# An antibody Fv at the surface of a PemK/MazF-like toxin

The starting design was an antibody Fv that sat with its CDR-H3 loop between a helix and the adjacent loops of its target, a PemK-like, MazF-like toxin of a type II toxin-antitoxin system from Sphingomonas. All structures and outcomes described here came from computational prediction, and none was tested by experiment.

Target sequence: MEDEILRGDVVSAAIGSGFGGKPRPFIAVQSDRYPTDRVILVGCTSVIDAQFPFRPVLLPLPTNGLELRCQVMIDIPVSSYRSKISRRIGRLNASELAEIDSALLIVLGFADV

Starting design: VH: QVQLQESGGDLVKPGGSLRLSCAASGFTIIFYTMNWVRQAPGKGLEWLSSIFGARGITNYADSVKGRFTISRDNAKNSLYLQMNSLRAEDTAVYYCARNQYPYSLLSGLEYWGQGTLVTVSS VL: QSALTQPPSASGSPGQSVTISCTGTSSDVVGMKYVSWYQQHPGKAPKLMIYEASERPSGVPDRFSGSKSGNTASLTVSGLQAEDEADYFCSSHTANDNIVFGGGTKLTVL

The two are predicted to dock like this:
């Protein structure tokens, strides 16, 4: 990794034993003010499941590096060593990050809902 | 079933104020971007405003910025448009509409209400 | 001027194909990747017919198709039927995430 992973980066990683070792997109959601040897990530899936209306859906943009419309599994954050991240594939813009921030506030119980 | 129903359209004089409501059912509005769109008689569609996110982030078209205020009440699952300093050119059918996907700002407007008529006339 | 330009009218005979164009007139709508198309019959709310330039919502017949090239998106209605007579609006987004609509196209079935 040539640079530090920053909040809002979209990265490719093969995290979790249940993924068969195939890389998938993850979004870094950990504050840049608290660097450790780990980073908090939320994974993306191309399966858009209407049973989870609290999960954001992101659309492909050249800047975010996503190839397909994806559902962000905001309710399944993972902690991973920075050394296990394959590469940065893009970065969320301010609007996309606001979508993720909104979902985190709701799912973690910080919003009045 | 996702449903949206606008209300509060009325006849008002220029310079007056009016508040529109949009009752939402079949979904939780805080998960979605909600929009107001209007259509003057015999004219096209004009997007006016949106609100999204847990903190209620808002955007406005230049034509209404400073005069109209979008808001919502999450407990009532309702969207509002406060319209002040009304002008004749604000005469239109006003629609509320929801984006397709949760939190998404770039998706299309999949669900629409039936509209409520606002007439601004002396 | 609208940031999206559509022809004001289009027409075709039953069974034929008609294509309606939507061209971005500013850098804010460059690429036309997230263009939507709406059908509106008189007195009714708009109905989403195409999203993401070429995708159809469930329940929209496959004779409605969308495409894009450069700054122009196109809606094609094939196998034209009398019920297709309506106004059609394209939409896209600005850099500030505001929605912009084209001026609309009245489609007449002859």

Numbering runs sequentially along each chain and follows no antibody scheme. Binder residues are marked VH or VL, and unmarked residues belong to the target.

At the tip of CDR-H3, VH Tyr103 lay between Phe54–Pro56 and the helix bearing Glu99, Ser102 and Ile106. CDR-H1 and CDR-H2 also met this helix, while VL reached Leu59–Leu61, Arg69 and Ser95. Each design was built from, and compared with, the best so far, called the incumbent.

## CDR-H3 and its neighbours

The first design carried VH Y32F+Y101I+S104A. VH Tyr101 had rested against Val57, Leu59 and Arg69, hydrogen bonding to the arginine, while the other two residues only grazed the target. The predicted effect was strongly negative. No reliable binding geometry emerged. Losing the ring and hydroxyl beside Arg69 was a plausible cause, though the three substitutions could not be separated.

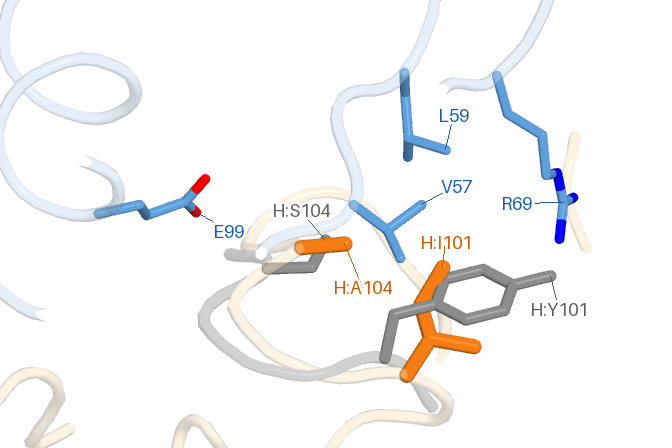
VH Y101I and S104A near Val57, Leu59, Arg69 and Glu99, with old side chains in gray, new ones in orange and target residues in blue. Each close-up shows one of several predicted models, with close polar atoms joined by dashes; a bond that most other predictions lack is treated as absent in the text.

VH L105P replaced a leucine whose backbone had hydrogen bonded to Glu99. By the model, this design was more likely to bind, and it became the incumbent. The proline lay against Glu99 without that bond, and VH Ser104 now nestled against Val57 and hydrogen bonded to its backbone. VH Tyr103 gave up its bond to the Phe54 backbone and its packing with Arg55 and Ile106. Proline restricts backbone rotation, so it may have held the loop in a shape that suited this surface.

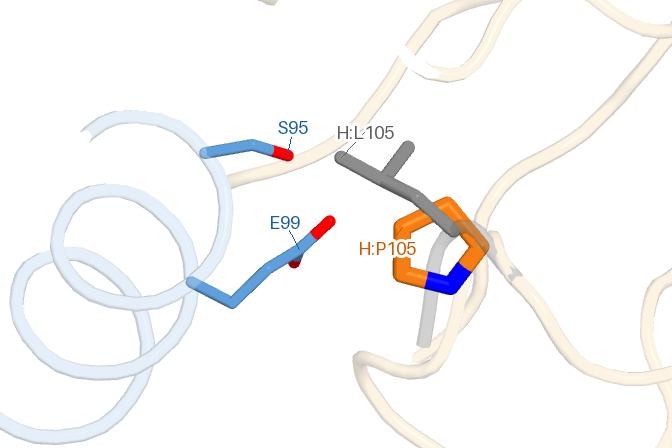
VH L105P beside Ser95 and Glu99.

VH F31G+P102W+Y103V came next. VH Phe31 had contacted Pro53, Phe54 and Ile106, VH Pro102 had touched Pro53 and formed a backbone-to-backbone hydrogen bond with Val57, and VH Tyr103 had bridged loop and helix. Binding became far less likely in the model, which could not place the Fv with confidence. Removing two aromatic rings while forcing a bulky one into the loop probably spoiled the fit.

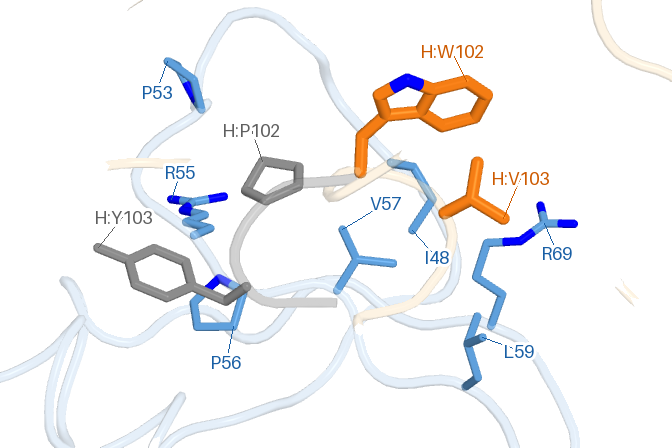
VH Y103V and P102W, laid onto the earlier design's pose, near Pro53, Arg55, Pro56 and Val57.

VH F31Y+I57V+Y103R changed the same two aromatic residues, along with an isoleucine that had only brushed Ala98. The predicted effect was sharply negative, again without a dependable pose. A charged arginine may have been ill suited to the largely nonpolar site around Phe54, Pro56 and Ala103, although the other substitutions could have contributed.

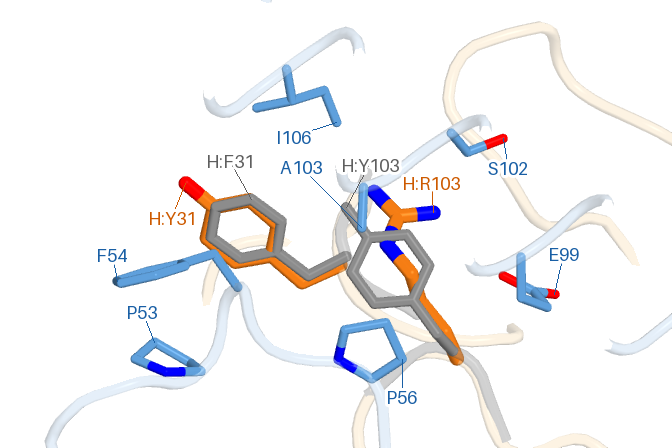
VH Y103R and F31Y among Pro53, Phe54, Pro56, Glu99, Ala103 and Ile106.

VH L106I altered a leucine that had leaned on Leu61. The model judged this design less likely to bind. Isoleucine reached both Leu59 and Leu61, but VH Ser104 no longer packed against Val57. Branching closer to the backbone may have disturbed the loop enough to outweigh the added contact.

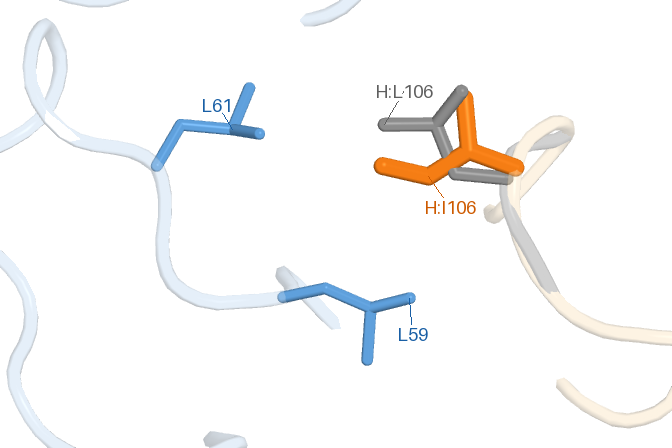
VH L106I beside Leu59 and Leu61.

## The helix face and the flanking loops

In VH G53I+R55E+L106M with VL D97K, the outgoing VH Gly53, VH Arg55 and VL Asp97 had lightly touched Ser102, Leu105 and Ser95, respectively, and VH Leu106 had packed against Leu61. The predicted effect was strongly negative. VH Ile53 pressed on Glu99, while the other new residues made only glancing contacts. VH Ala54 gained contact with Ala98 but lost its backbone bond to Ser102, and VH Ile30 slipped off Ile106. A displaced CDR-H2 and weaker packing at Leu61 were both possible causes.

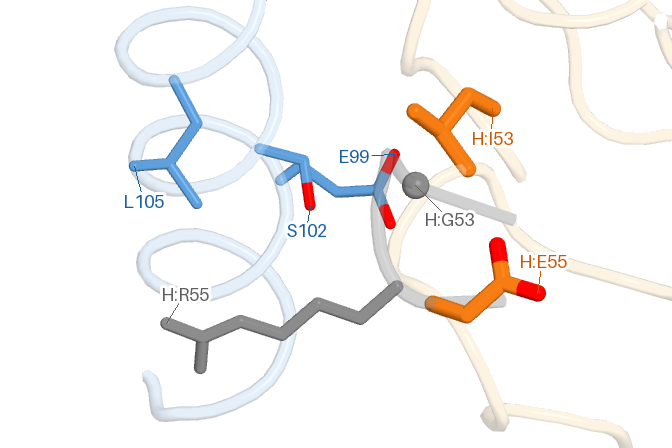
VH G53I and R55E near Glu99, Ser102 and Leu105.

VH G53N+R55A+Y103F revisited the two lightly engaged CDR-H2 positions and the tyrosine between Phe54 and the helix. The model rated binding more likely, making this the incumbent. VH Phe103 kept the tyrosine's packing partners and added Ile106. VH Asn53 made a backbone hydrogen bond to Ser102 as VH Ala54 lost its own, and VH Ala55 had no lasting contact. The tyrosine hydroxyl had already lost its bond to Phe54, so a plain ring may have suited the site better, but no substitution was tested alone.

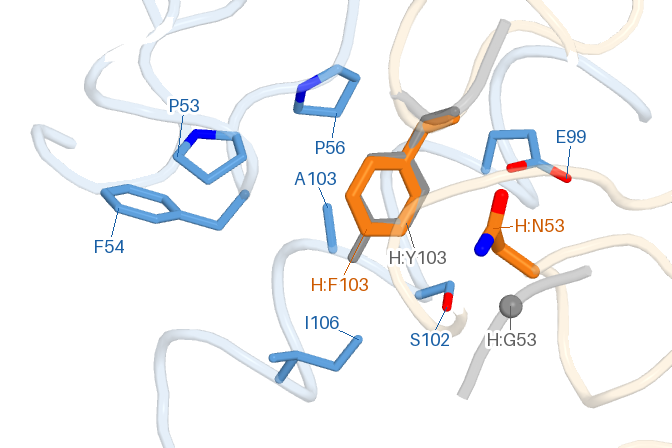
VH Y103F and G53N with Phe54, Pro56, Glu99, Ser102, Ala103 and Ile106.

The next design combined VH F52L+S107R with VL E52P+D97T. The old VH residues had skimmed Glu99 and Leu59, whereas VL Glu52 had formed a salt bridge with Arg69 and VL Asp97 a hydrogen bond with Ser95. This Fv was much less likely to bind, by the model, and had no credible pose. Removing Arg69's acidic partner while adding a positive charge nearby offered one explanation.

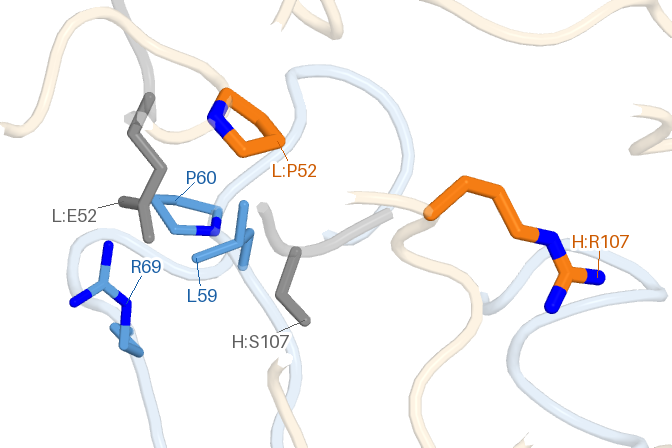
VL E52P and VH S107R near Leu59, Pro60 and Arg69.

VH F31V+Y101W with VL D97T replaced the phenylalanine on Pro53 and Phe54, the tyrosine now against Ile48, Val57 and Arg69, and the aspartate bonded to Ser95. A large negative effect was predicted. Tryptophan preserved the packing but lacked the hydrogen bond to Arg69, the valine and threonine made only faint contacts, and VL Tyr34 lost its hold on Leu61. These losses probably added up.

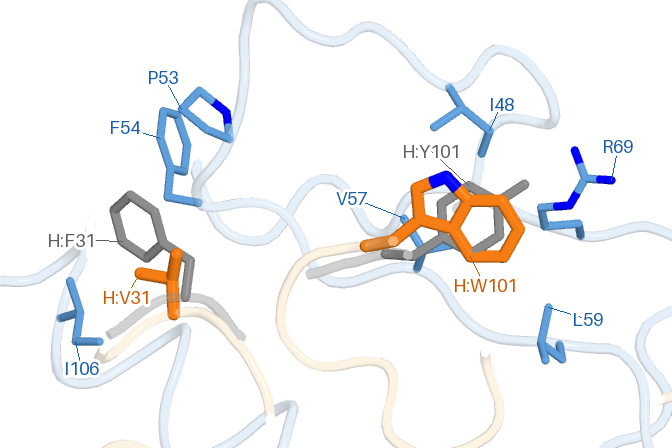
VH Y101W and F31V among Ile48, Pro53, Phe54, Val57, Arg69 and Ile106.

In VH F52M+A54L+I57T with VL M32F, the old VH Ala54 had sat against Ala98 and Glu99, VH Phe52 had grazed Glu99, and the other two residues had no persistent contact. The predicted effect was positive, and this design took over as incumbent. VH Leu54 formed a backbone hydrogen bond to Ser102 and packed against Ser102, Leu105 and Ala111, while the other three new residues remained marginal. Better coverage of this mostly hydrophobic patch was the likeliest reason, though the leucine was not tested separately.

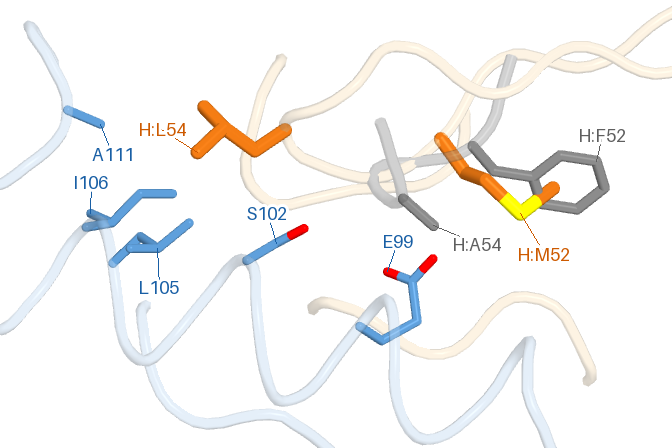
VH A54L and F52M near Glu99, Ser102, Leu105 and Ala111, with the old binder laid onto the new pose.

## The rim and the centre

VH G108P changed a glycine with no sustained target contact. The predicted effect was neutral, so the incumbent stayed. The proline also stood clear of the target. VH Pro105 gained contacts with Ser95 and Glu96 while VH Asn53 lost a hydrogen bond to Glu99, changes that may have offset each other.

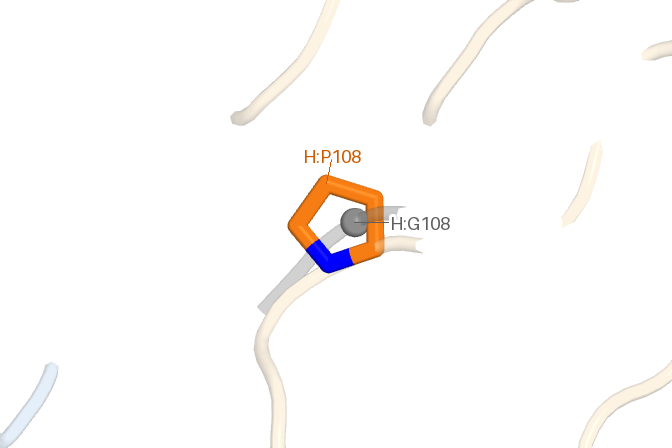
VH G108P, with no target residue close enough to be drawn.

VL V30G+K33R+A53V involved three residues that had not consistently reached the toxin. By the model, binding was about as likely as before, and the substitutions were not kept. VL Gly30 brushed Leu61 and VL Arg33 brushed Pro60, apparently too lightly to matter.

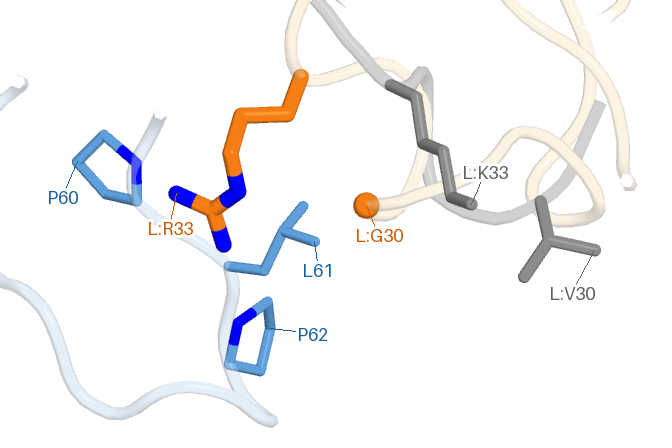
VL K33R and V30G near Pro60, Leu61 and Pro62.

VL A95S replaced a CDR-L3 alanine outside the contact surface. The prediction hardly moved, leaving the incumbent in place. The serine likewise found no target partner, which probably explained the indifference.

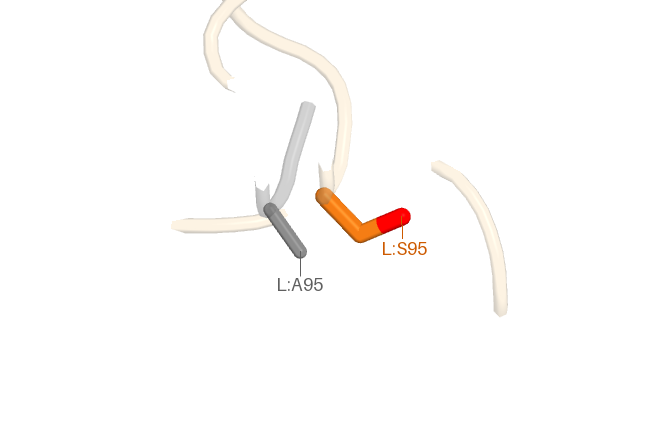
VL A95S, with no target residue near enough to be drawn.

VH L54I+Y101E+S104M altered the leucine on the Leu105 patch, the tyrosine bonded to Arg69 and the serine bonded to the Val57 backbone. The predicted effect was heavily negative, and no trustworthy pose was found. Glutamate might have paired with Arg69, but it could hardly replace a ring against Ile48 and Val57, and methionine could not supply the serine's hydroxyl. Each substitution's share remained unknown.

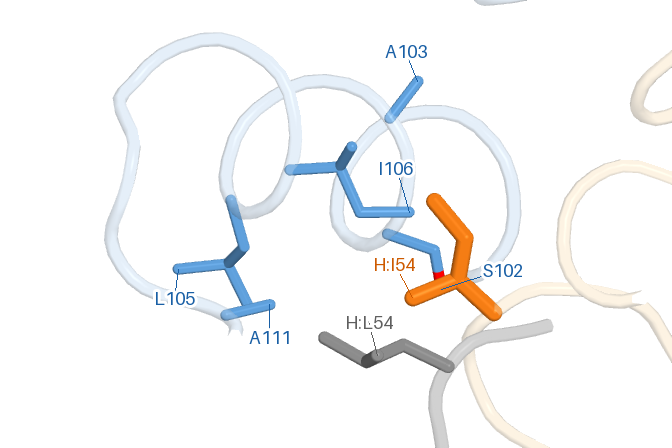
VH L54I, laid onto the earlier design's pose, near Ser102, Leu105, Ile106 and Ala111.

## The resulting interface

The best design carried VH F52M+G53N+A54L+R55A+I57T+Y103F+L105P and VL M32F. Its interface was confidently modelled, and it was predicted to be far more likely to bind than the starting Fv.

Final design: VH: QVQLQESGGDLVKPGGSLRLSCAASGFTIIFYTMNWVRQAPGKGLEWLSSIMNLAGTTNYADSVKGRFTISRDNAKNSLYLQMNSLRAEDTAVYYCARNQYPFSPLSGLEYWGQGTLVTVSS VL: QSALTQPPSASGSPGQSVTISCTGTSSDVVGFKYVSWYQQHPGKAPKLMIYEASERPSGVPDRFSGSKSGNTASLTVSGLQAEDEADYFCSSHTANDNIVFGGGTKLTVL

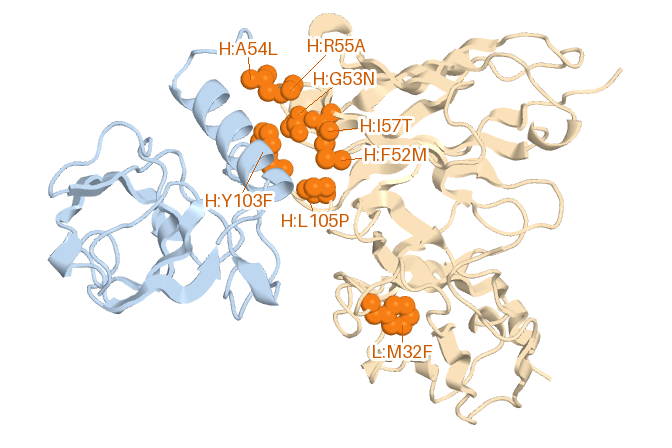
The final complex, with the target in pale blue, the binder in pale orange and side chains that differ from the start as orange spheres.

The predictions favored an interface centred on CDR-H3. It had tyrosine at VH 101 to cover Ile48 and Val57 and bond to Arg69, proline at VH 102 and serine at VH 104 to engage the Val57 backbone, and phenylalanine at VH 103 between Phe54 and the helix. Single substitutions supported proline over leucine at VH 105 and leucine over isoleucine at VH 106. The other preferences rested on combined changes and modelled contacts.

Around that core, the favored design placed VH Phe31 on Pro53, Phe54 and Ile106, polar VH Asn53 beside Glu99, and hydrophobic VH Leu54 on Leu105 and Ala111. VL Tyr34, never varied, covered Leu59–Leu61, while acidic VL Glu52 and VL Asp97 met Arg69 and Ser95. Substitutions at VH 108 and VL 30, 33, 53 and 95 made little predicted difference. The predictions argued against combinations that replaced VH Phe31 or VH Tyr101, removed the ring at VH 103, or stripped the VL acids from their partners.